The starting design was a nanobody set against the target, arsenate reductase, with all three CDR loops in contact. Its structure and those of its variants were generated by a model, and every binding effect was predicted from them rather than measured.

Target: MTMILYGISNCDTVKKARRWLDEQGVAYRFHDVRKDGLDAVRLQGWIDALGWEKLLNKAGTTFRKLPEAQKEGLDAASAKALMLDQPAMIRRPVVEAGGDVSVGFSAADWQARFAA

Starting nanobody: DVQLVESGGGLVQAGGSLRLSCAASGYPFQFRNMYWGRQAPGKGREWVSGISFDGSDTAYASSVKGRFTISRDNAKNTLYLQMNNLKPEDTALYYCAKRKSQLSKTLDYWGQGTQVTVSS

Predicted complex (target, then binder):
Amino acid sequence: MTMILYGISNCDTVKKARRWLDEQGVAYRFHDVRKDGLDAVRLQGWIDALGWEKLLNKAGTTFRKLPEAQKEGLDAASAKALMLDQPAMIRRPVVEAGGDVSVGFSAADWQARFAA
Amino acid sequence: DVQLVESGGGLVQAGGSLRLSCAASGYPFQFRNMYWGRQAPGKGREWVSGISFDGSDTAYASSVKGRFTISRDNAKNTLYLQMNNLKPEDTALYYCAKRKSQLSKTLDYWGQGTQVTVSS
């Protein structure tokens, strides 16, 4: 049984999520995708489980600064390539827990899943 | 309700071994770090050992290091303490414990304990 949080450590949403887990007494491992990297096999697993549309953060400046040709006609393969090249485009946190994967922080959902 | 129920204590001669168990219920055991503590007669509780939620990290008080081994089985919601080469000074009521918050500096939940008595 694992509990791994993936994100970027200085991101406000990731800090909020980690604070919530700490306050609830929920133990976890943290992996910084920018500092420690992210392998292609793991990212493919997330895409298979969640879909690339849930993972790719189109609202952030990193994505919006891309050439327009790269933003058109996106599919799973091209989105994966973008996210591997620039992990900042991956929505965060990504959570691997008990064989399941999810993205984003929701106190209500996390209360039901991880807290007594 | 959270419950921690210890078992496996008893009377043993110095040099002997015992294995303690702690059955946990009422919370998601697999997401919590767990600990053993003990209380000798007339003394306060002292920390003995800790184990991370996934079992990958363990820590021991210096007085028990090398003799005691903490482990857990998350499928059975059970915490263990294997105690080898027991000494009379190990005589105590042994408790499993957890924290309410990882920000807490103290253990907040204890079971009723199981008595370990080591004769010389």
């Amino acid at each position: 049984m694992t509990m791994i949080l993936y994100g970027i450590s200085n991101c406000d949403t990731v800090k909020k999520a980690r604070r919530w887990l700490d306050e609830q007494g929920v133990a976890y491992r943290f992996h910084d995708v920018r500092k420690d990297g992210l392998d292609a096999v793991r990212l493919q697993g997330w895409i298979d489980a969640l879909g690339w549309e849930k993972l790719l953060n189109k609202a952030g400046t990193t994505f919006r600064k891309l050439p327009e040709a790269q933003k058109e006609g996106l599919d799973a393969a091209s989105a994966k390539a973008l996210m591997l090249d620039q992990p900042a485009m991956i929505r965060r946190p990504v959570v691997e827990a008990g064989g399941d994967v999810s993205v984003g922080f929701s106190a209500a959902d996390w209360q039901a899943r991880f807290a007594a | 309700d959270v419950q921690l129920v210890e078992s496996g204590g008893g009377l043993v001669q110095a040099g002997g071994s015992l294995r303690l168990s702690c059955a946990a219920s009422g919370y998601p055991f697999q997401f919590r770090n767990m600990y053993w503590g003990r209380q000798a007669p007339g003394k306060g509780r002292e920390w003995v050992s800790g184990i991370s939620f996934d079992g990958s990290d363990t820590a021991y008080a210096s007085s028990v290091k090398g003799r005691f081994t903490i482990s857990r089985d998350n499928a059975k919601n059970t915490l263990y303490l294997q105690m080898n080469n027991l000494k009379p000074e190990d005589t105590a009521l042994y408790y499993c414990a957890k924290r309410k918050s990882q920000l807490s500096k103290t253990l907040d939940y204890w079971g009723q304990g199981t008595q370990v008595t080591v004769s010389s």

Numbering runs sequentially along each chain, without an antibody scheme. In CDR1, P28 and Q30 lay against the target's two termini, F31 paired backbones with target A27, and R32 reached the end of a target helix. CDR2 set F53 against target M3 and A27 to R29, while its S52, D54, S56 and D57 surrounded that arginine. CDR3 gathered around target D22.

Under S101E, the interface was predicted to become weaker. The serine had hydrogen-bonded to the backbone of target D22, whereas the variant could not be placed reliably. A carboxylate may have been unwelcome beside the acidic target residues D22 and E23.

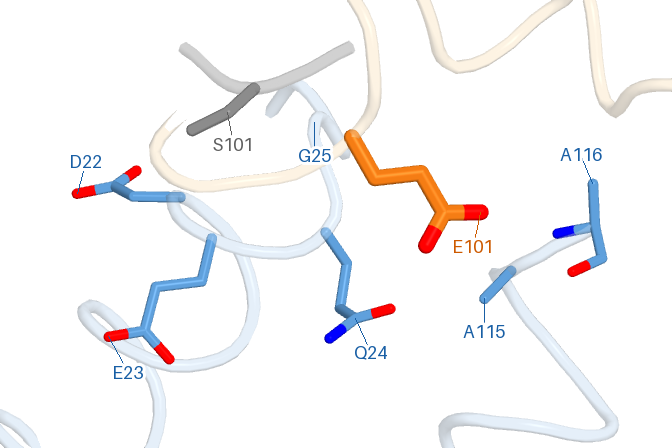
S101E overlaid on the earlier pose, with the old side chain gray, the new one orange and target residues, including D22 and E23, blue. Here and below, any dashes link polar atoms that lie close in one sampled model; the text follows the consensus of the predictions, so the two can differ.

L103R weakened predicted affinity for the target. The leucine had rested against target D22. Although arginine could in principle pair with that aspartate, no dependable pose emerged to support such a bridge.

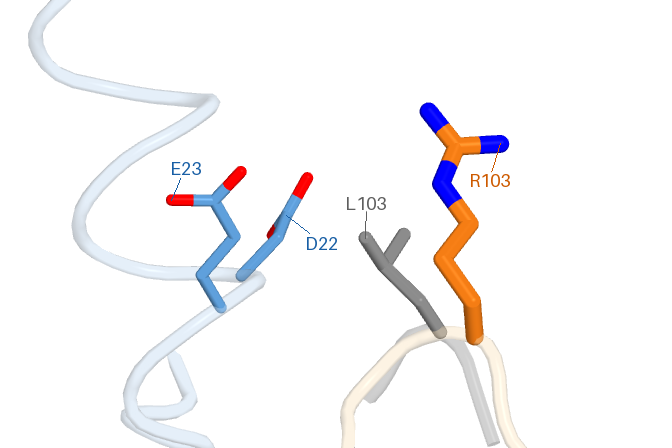
L103R overlaid on the earlier pose, beside target D22 and E23.

After R32M, the computed affinity was lower. The arginine had lain against target G25 and hydrogen-bonded to the target backbone at Q24 and G25. The variant's placement was uncertain, but methionine's side chain cannot donate such bonds.

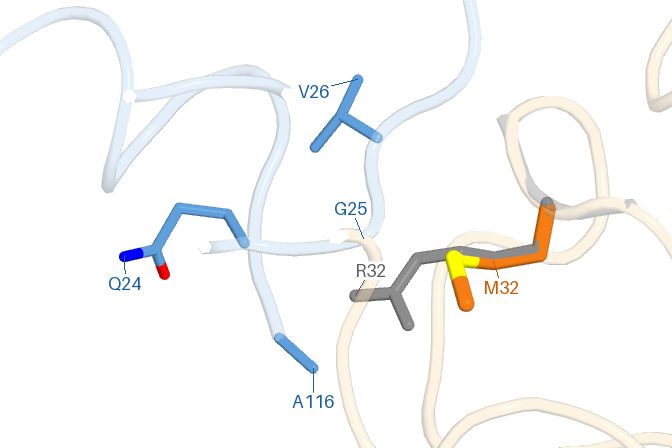
R32M overlaid on the earlier pose, near target Q24 and G25.

The R32S variant's modelled binding underperformed the running best, still the starting design. No convincing pose was found. Serine can donate a hydrogen bond, but was probably too short to reach the backbone that arginine had held.

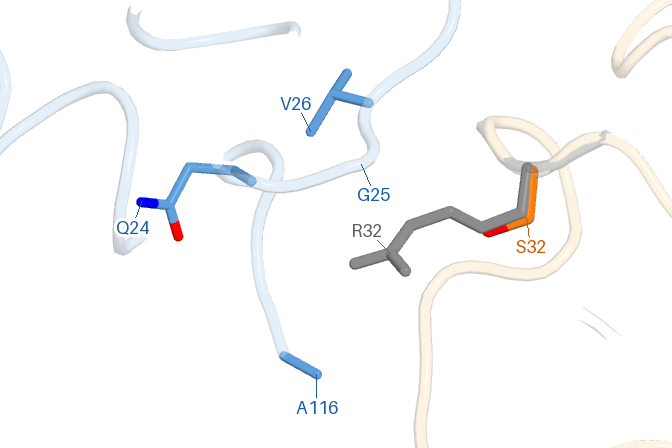
R32S overlaid on the earlier pose, near target Q24 to V26.

The outcome of R32D was a predicted loss of binding. Again the geometry was unresolved. Backbone carbonyls at the end of a helix suit a positively charged donor, and aspartate offers a negatively charged acceptor.

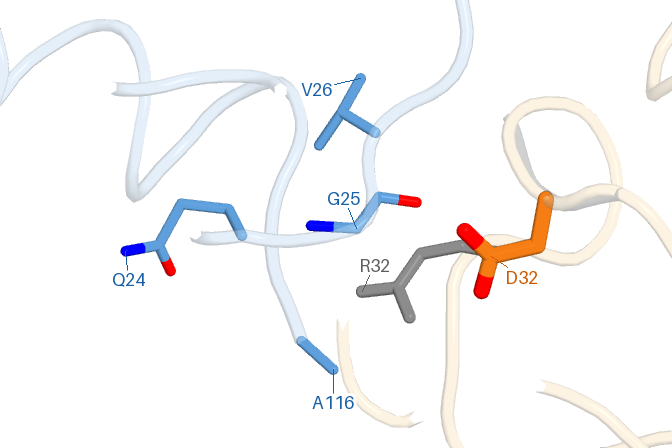
R32D overlaid on the earlier pose, near target Q24, G25 and A116.

Under F53D, the modelled interface became weaker. The phenyl ring had covered target M3, A27, Y28 and R29, and the variant had no trustworthy pose. A small, charged side chain was presumably a poor substitute for that broad nonpolar contact.

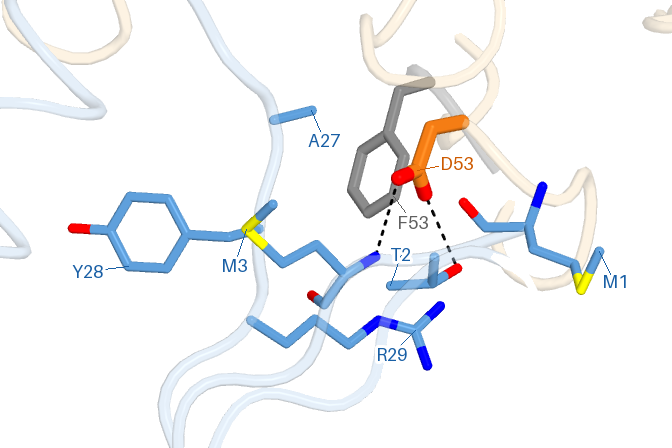
F53D with target M3, A27, Y28 and R29.

F53P weakened the expected affinity. This variant also could not be positioned with confidence. Proline lacks the aromatic face of phenylalanine and restricts the backbone, and either property could have mattered.

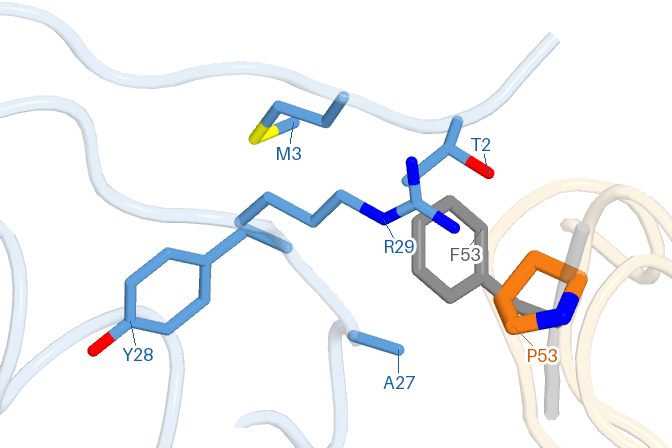
F53P with target M3 and A27 to R29.

After S56Y, the predicted affinity was far higher, and this variant became the running best. The serine's hydrogen bond to target R29 gave way to a tyrosine that only grazed it, while binder S101 gained contact with target E23. The binder may have settled differently, but these contacts hardly explain so large a gain.

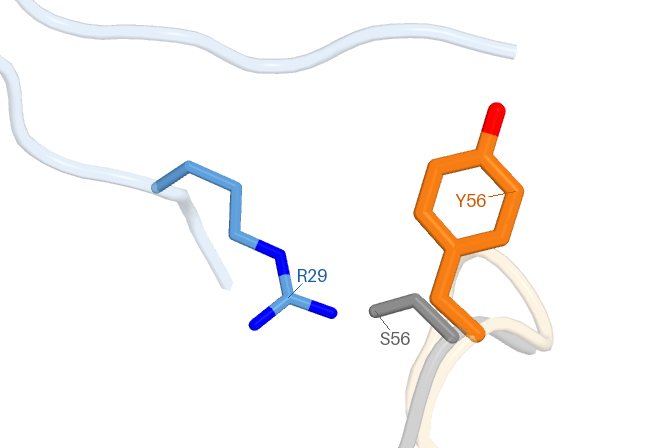
S56Y beside target R29.

The Q30I variant's computed binding paralleled the running best, so the edit was not kept. In the S56Y background, glutamine had only brushed target M1. Isoleucine packed against it, apparently to little benefit.

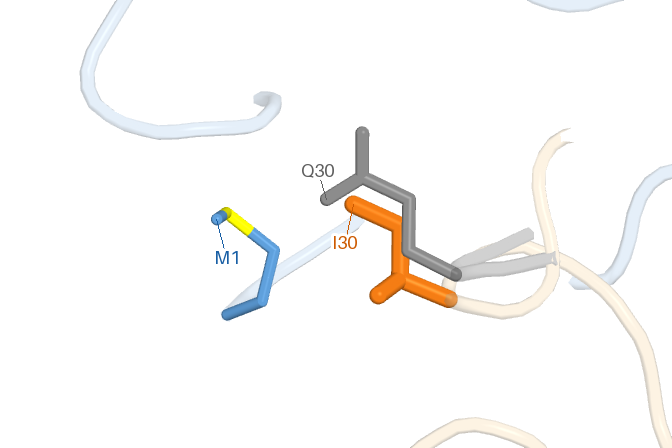
Q30I beside target M1.

The outcome of P28M was no real change in predicted binding, and proline stayed. It had touched target F114, A115 and A116. Methionine touched target R113, F114 and A116 and added a backbone-to-backbone hydrogen bond with the last, seemingly an even trade.

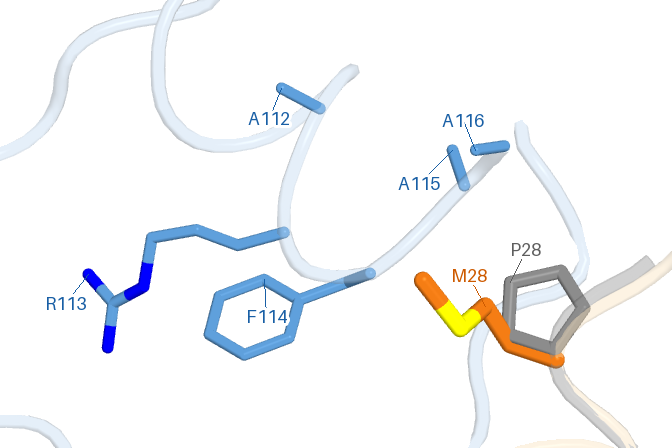
P28M with target R113 to A116.

Under Q102N, the interface was predicted to become stronger, and the edit joined S56Y in the running best. Asparagine preserved glutamine's backbone pairing with target D22 and its packing against target D22 and G25. It added hydrogen bonds to target D22 and the backbone of target V26. Being one methylene shorter probably put the amide where its partners lay.

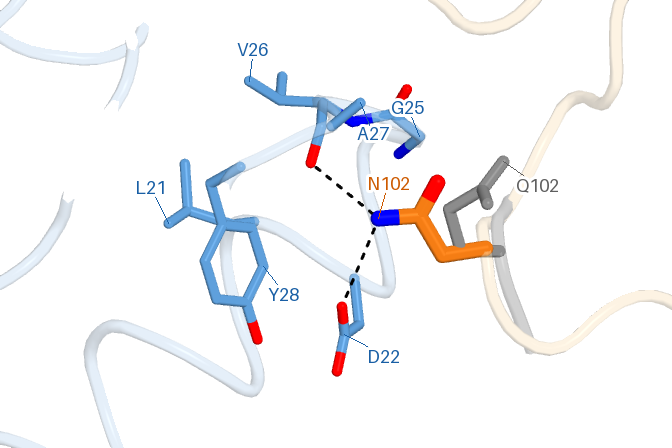
Q102N with target D22, G25 and V26.

Q30F left predicted affinity about as it was and was not carried forward. The ring extended glutamine's contact with target M1 to target T2, and binder R32 gained a hydrogen bond to the backbone of target F114. As with isoleucine here, extra contact did not make a better design.

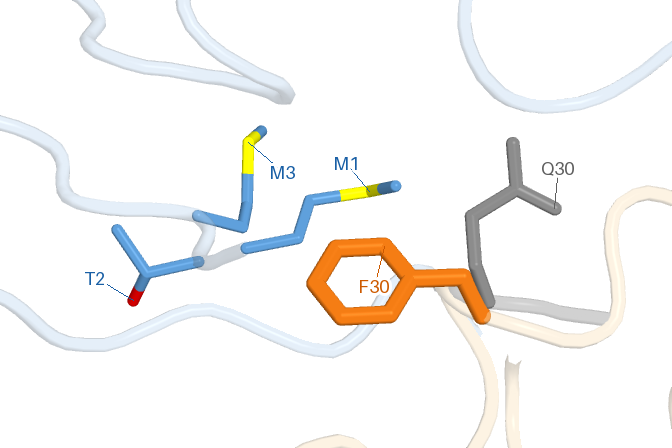
Q30F with target M1, T2 and M3.

After Y56R, the computed affinity was about the same, and tyrosine was retained. Where tyrosine had skimmed target R29, arginine packed against it, bringing like charges together. Packing may have offset repulsion, or the position may simply have suited a large residue.

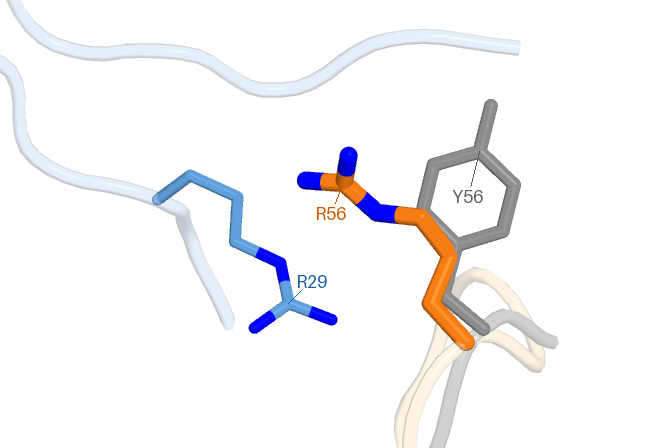
Y56R beside target R29.

The R32Y variant's predicted binding fell far short of the running best. No reliable pose remained to compare with arginine's hold on the target backbone at Q24 and G25. Taken with methionine, serine and aspartate, tyrosine suggested that the site needed arginine's combination of reach, charge and hydrogen-bond donors.

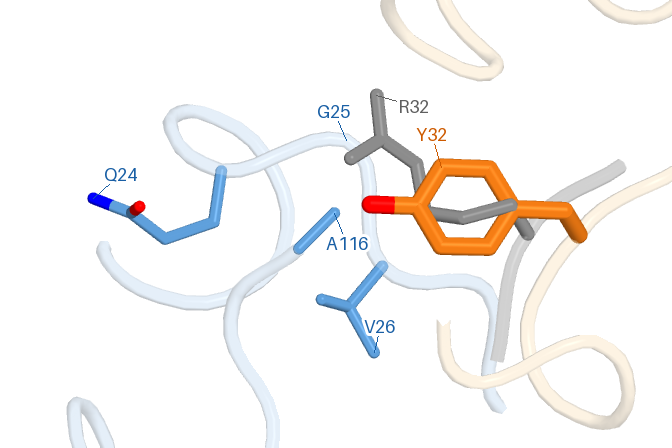
R32Y with target Q24, G25 and V26.

The outcome of S52E was a loss of modelled binding. Serine had made only glancing contact with target R29 in the running best. Glutamate formed a salt bridge to that arginine, but binder D57 lost its own. The new carboxylate seemed to compete for a partner already served by binder D54 and D57.

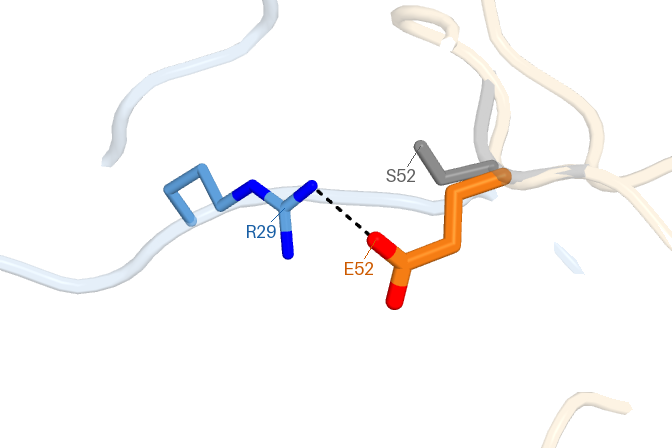
S52E beside target R29.

Under N102R, the predicted interface became far weaker. Asparagine had fitted against target D22, G25 and V26, whereas the variant had no credible placement. Arginine was plausibly too bulky for this spot, despite the attractive charge nearby.

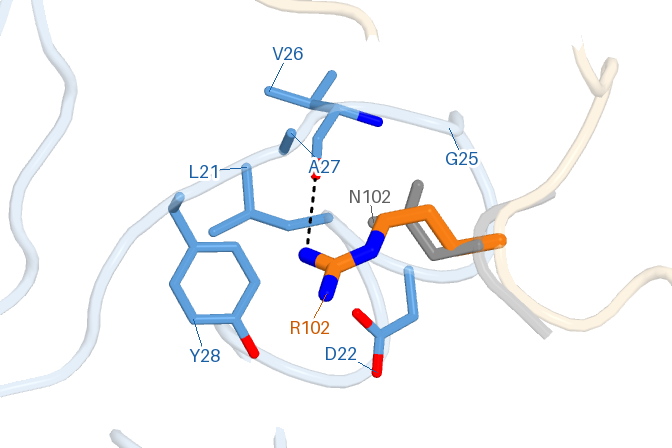
N102R with target D22, G25 and V26.

N102S weakened the computed affinity. Serine kept the backbone pairing and packing with target D22, but lost asparagine's additional hydrogen bonds and its contact with target G25. With glutamine, arginine and serine all ranking lower, the position appeared to favor an amide of just asparagine's length.

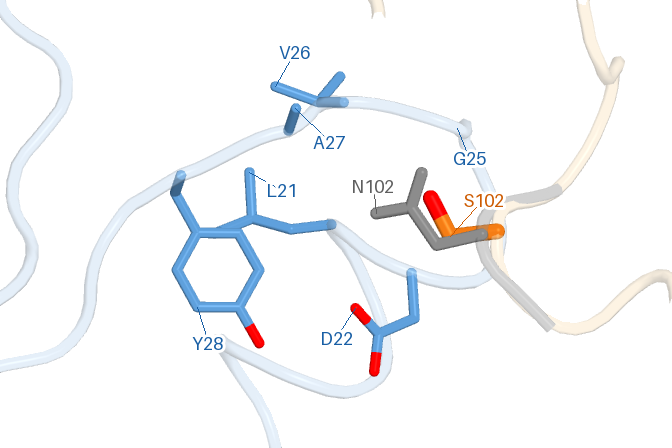
N102S with target D22 and G25 to Y28.

After F53Y, the predicted affinity was far lower. Tyrosine still lay against target M3, A27 and Y28, and added contact with target T2 and a hydrogen bond to the backbone of target M3, but it lost target R29. Accommodating the hydroxyl may have displaced the ring, though the contacts alone do not account for the size of the drop.

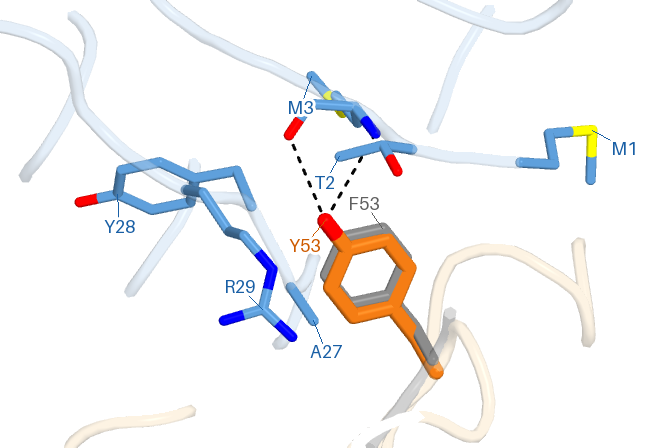
F53Y with target T2, M3 and A27 to R29.

The best design overall carried S56Y and Q102N. It ranked far above the start in predicted binding, and its interface was modelled with moderate confidence.

Final nanobody: DVQLVESGGGLVQAGGSLRLSCAASGYPFQFRNMYWGRQAPGKGREWVSGISFDGYDTAYASSVKGRFTISRDNAKNTLYLQMNNLKPEDTALYYCAKRKSNLSKTLDYWGQGTQVTVSS

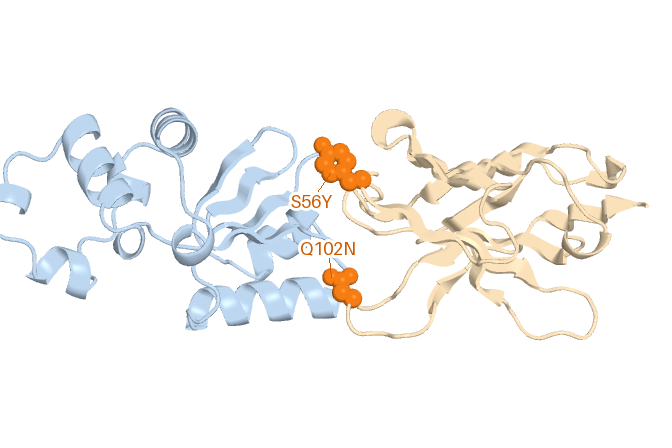
The whole final complex, with the target pale blue, the binder pale orange and the side chains changed by S56Y and Q102N as orange spheres.

For this target, the predictions favored a binder that hydrogen-bonded to the exposed backbone from target D22 to A27. That meant arginine at binder position 32 and asparagine at 102, with serine at 101 and leucine at 103 beside target D22. Binder F31 also paired with this stretch, though it was never varied. The neighboring patch around target M3 and Y28 favored phenylalanine at binder position 53, without even an added hydroxyl. Near target R29, the best models kept the salt bridges from binder D54 and D57 and had a large residue at 56, either tyrosine or arginine.

Binder positions 28 and 30, facing the target's termini, accepted the hydrophobic replacements tried without clear benefit. The predictions argued against replacing binder R32 or F53, adding acids at 52 or 101, placing arginine at 102 or 103, and shrinking 102 to serine.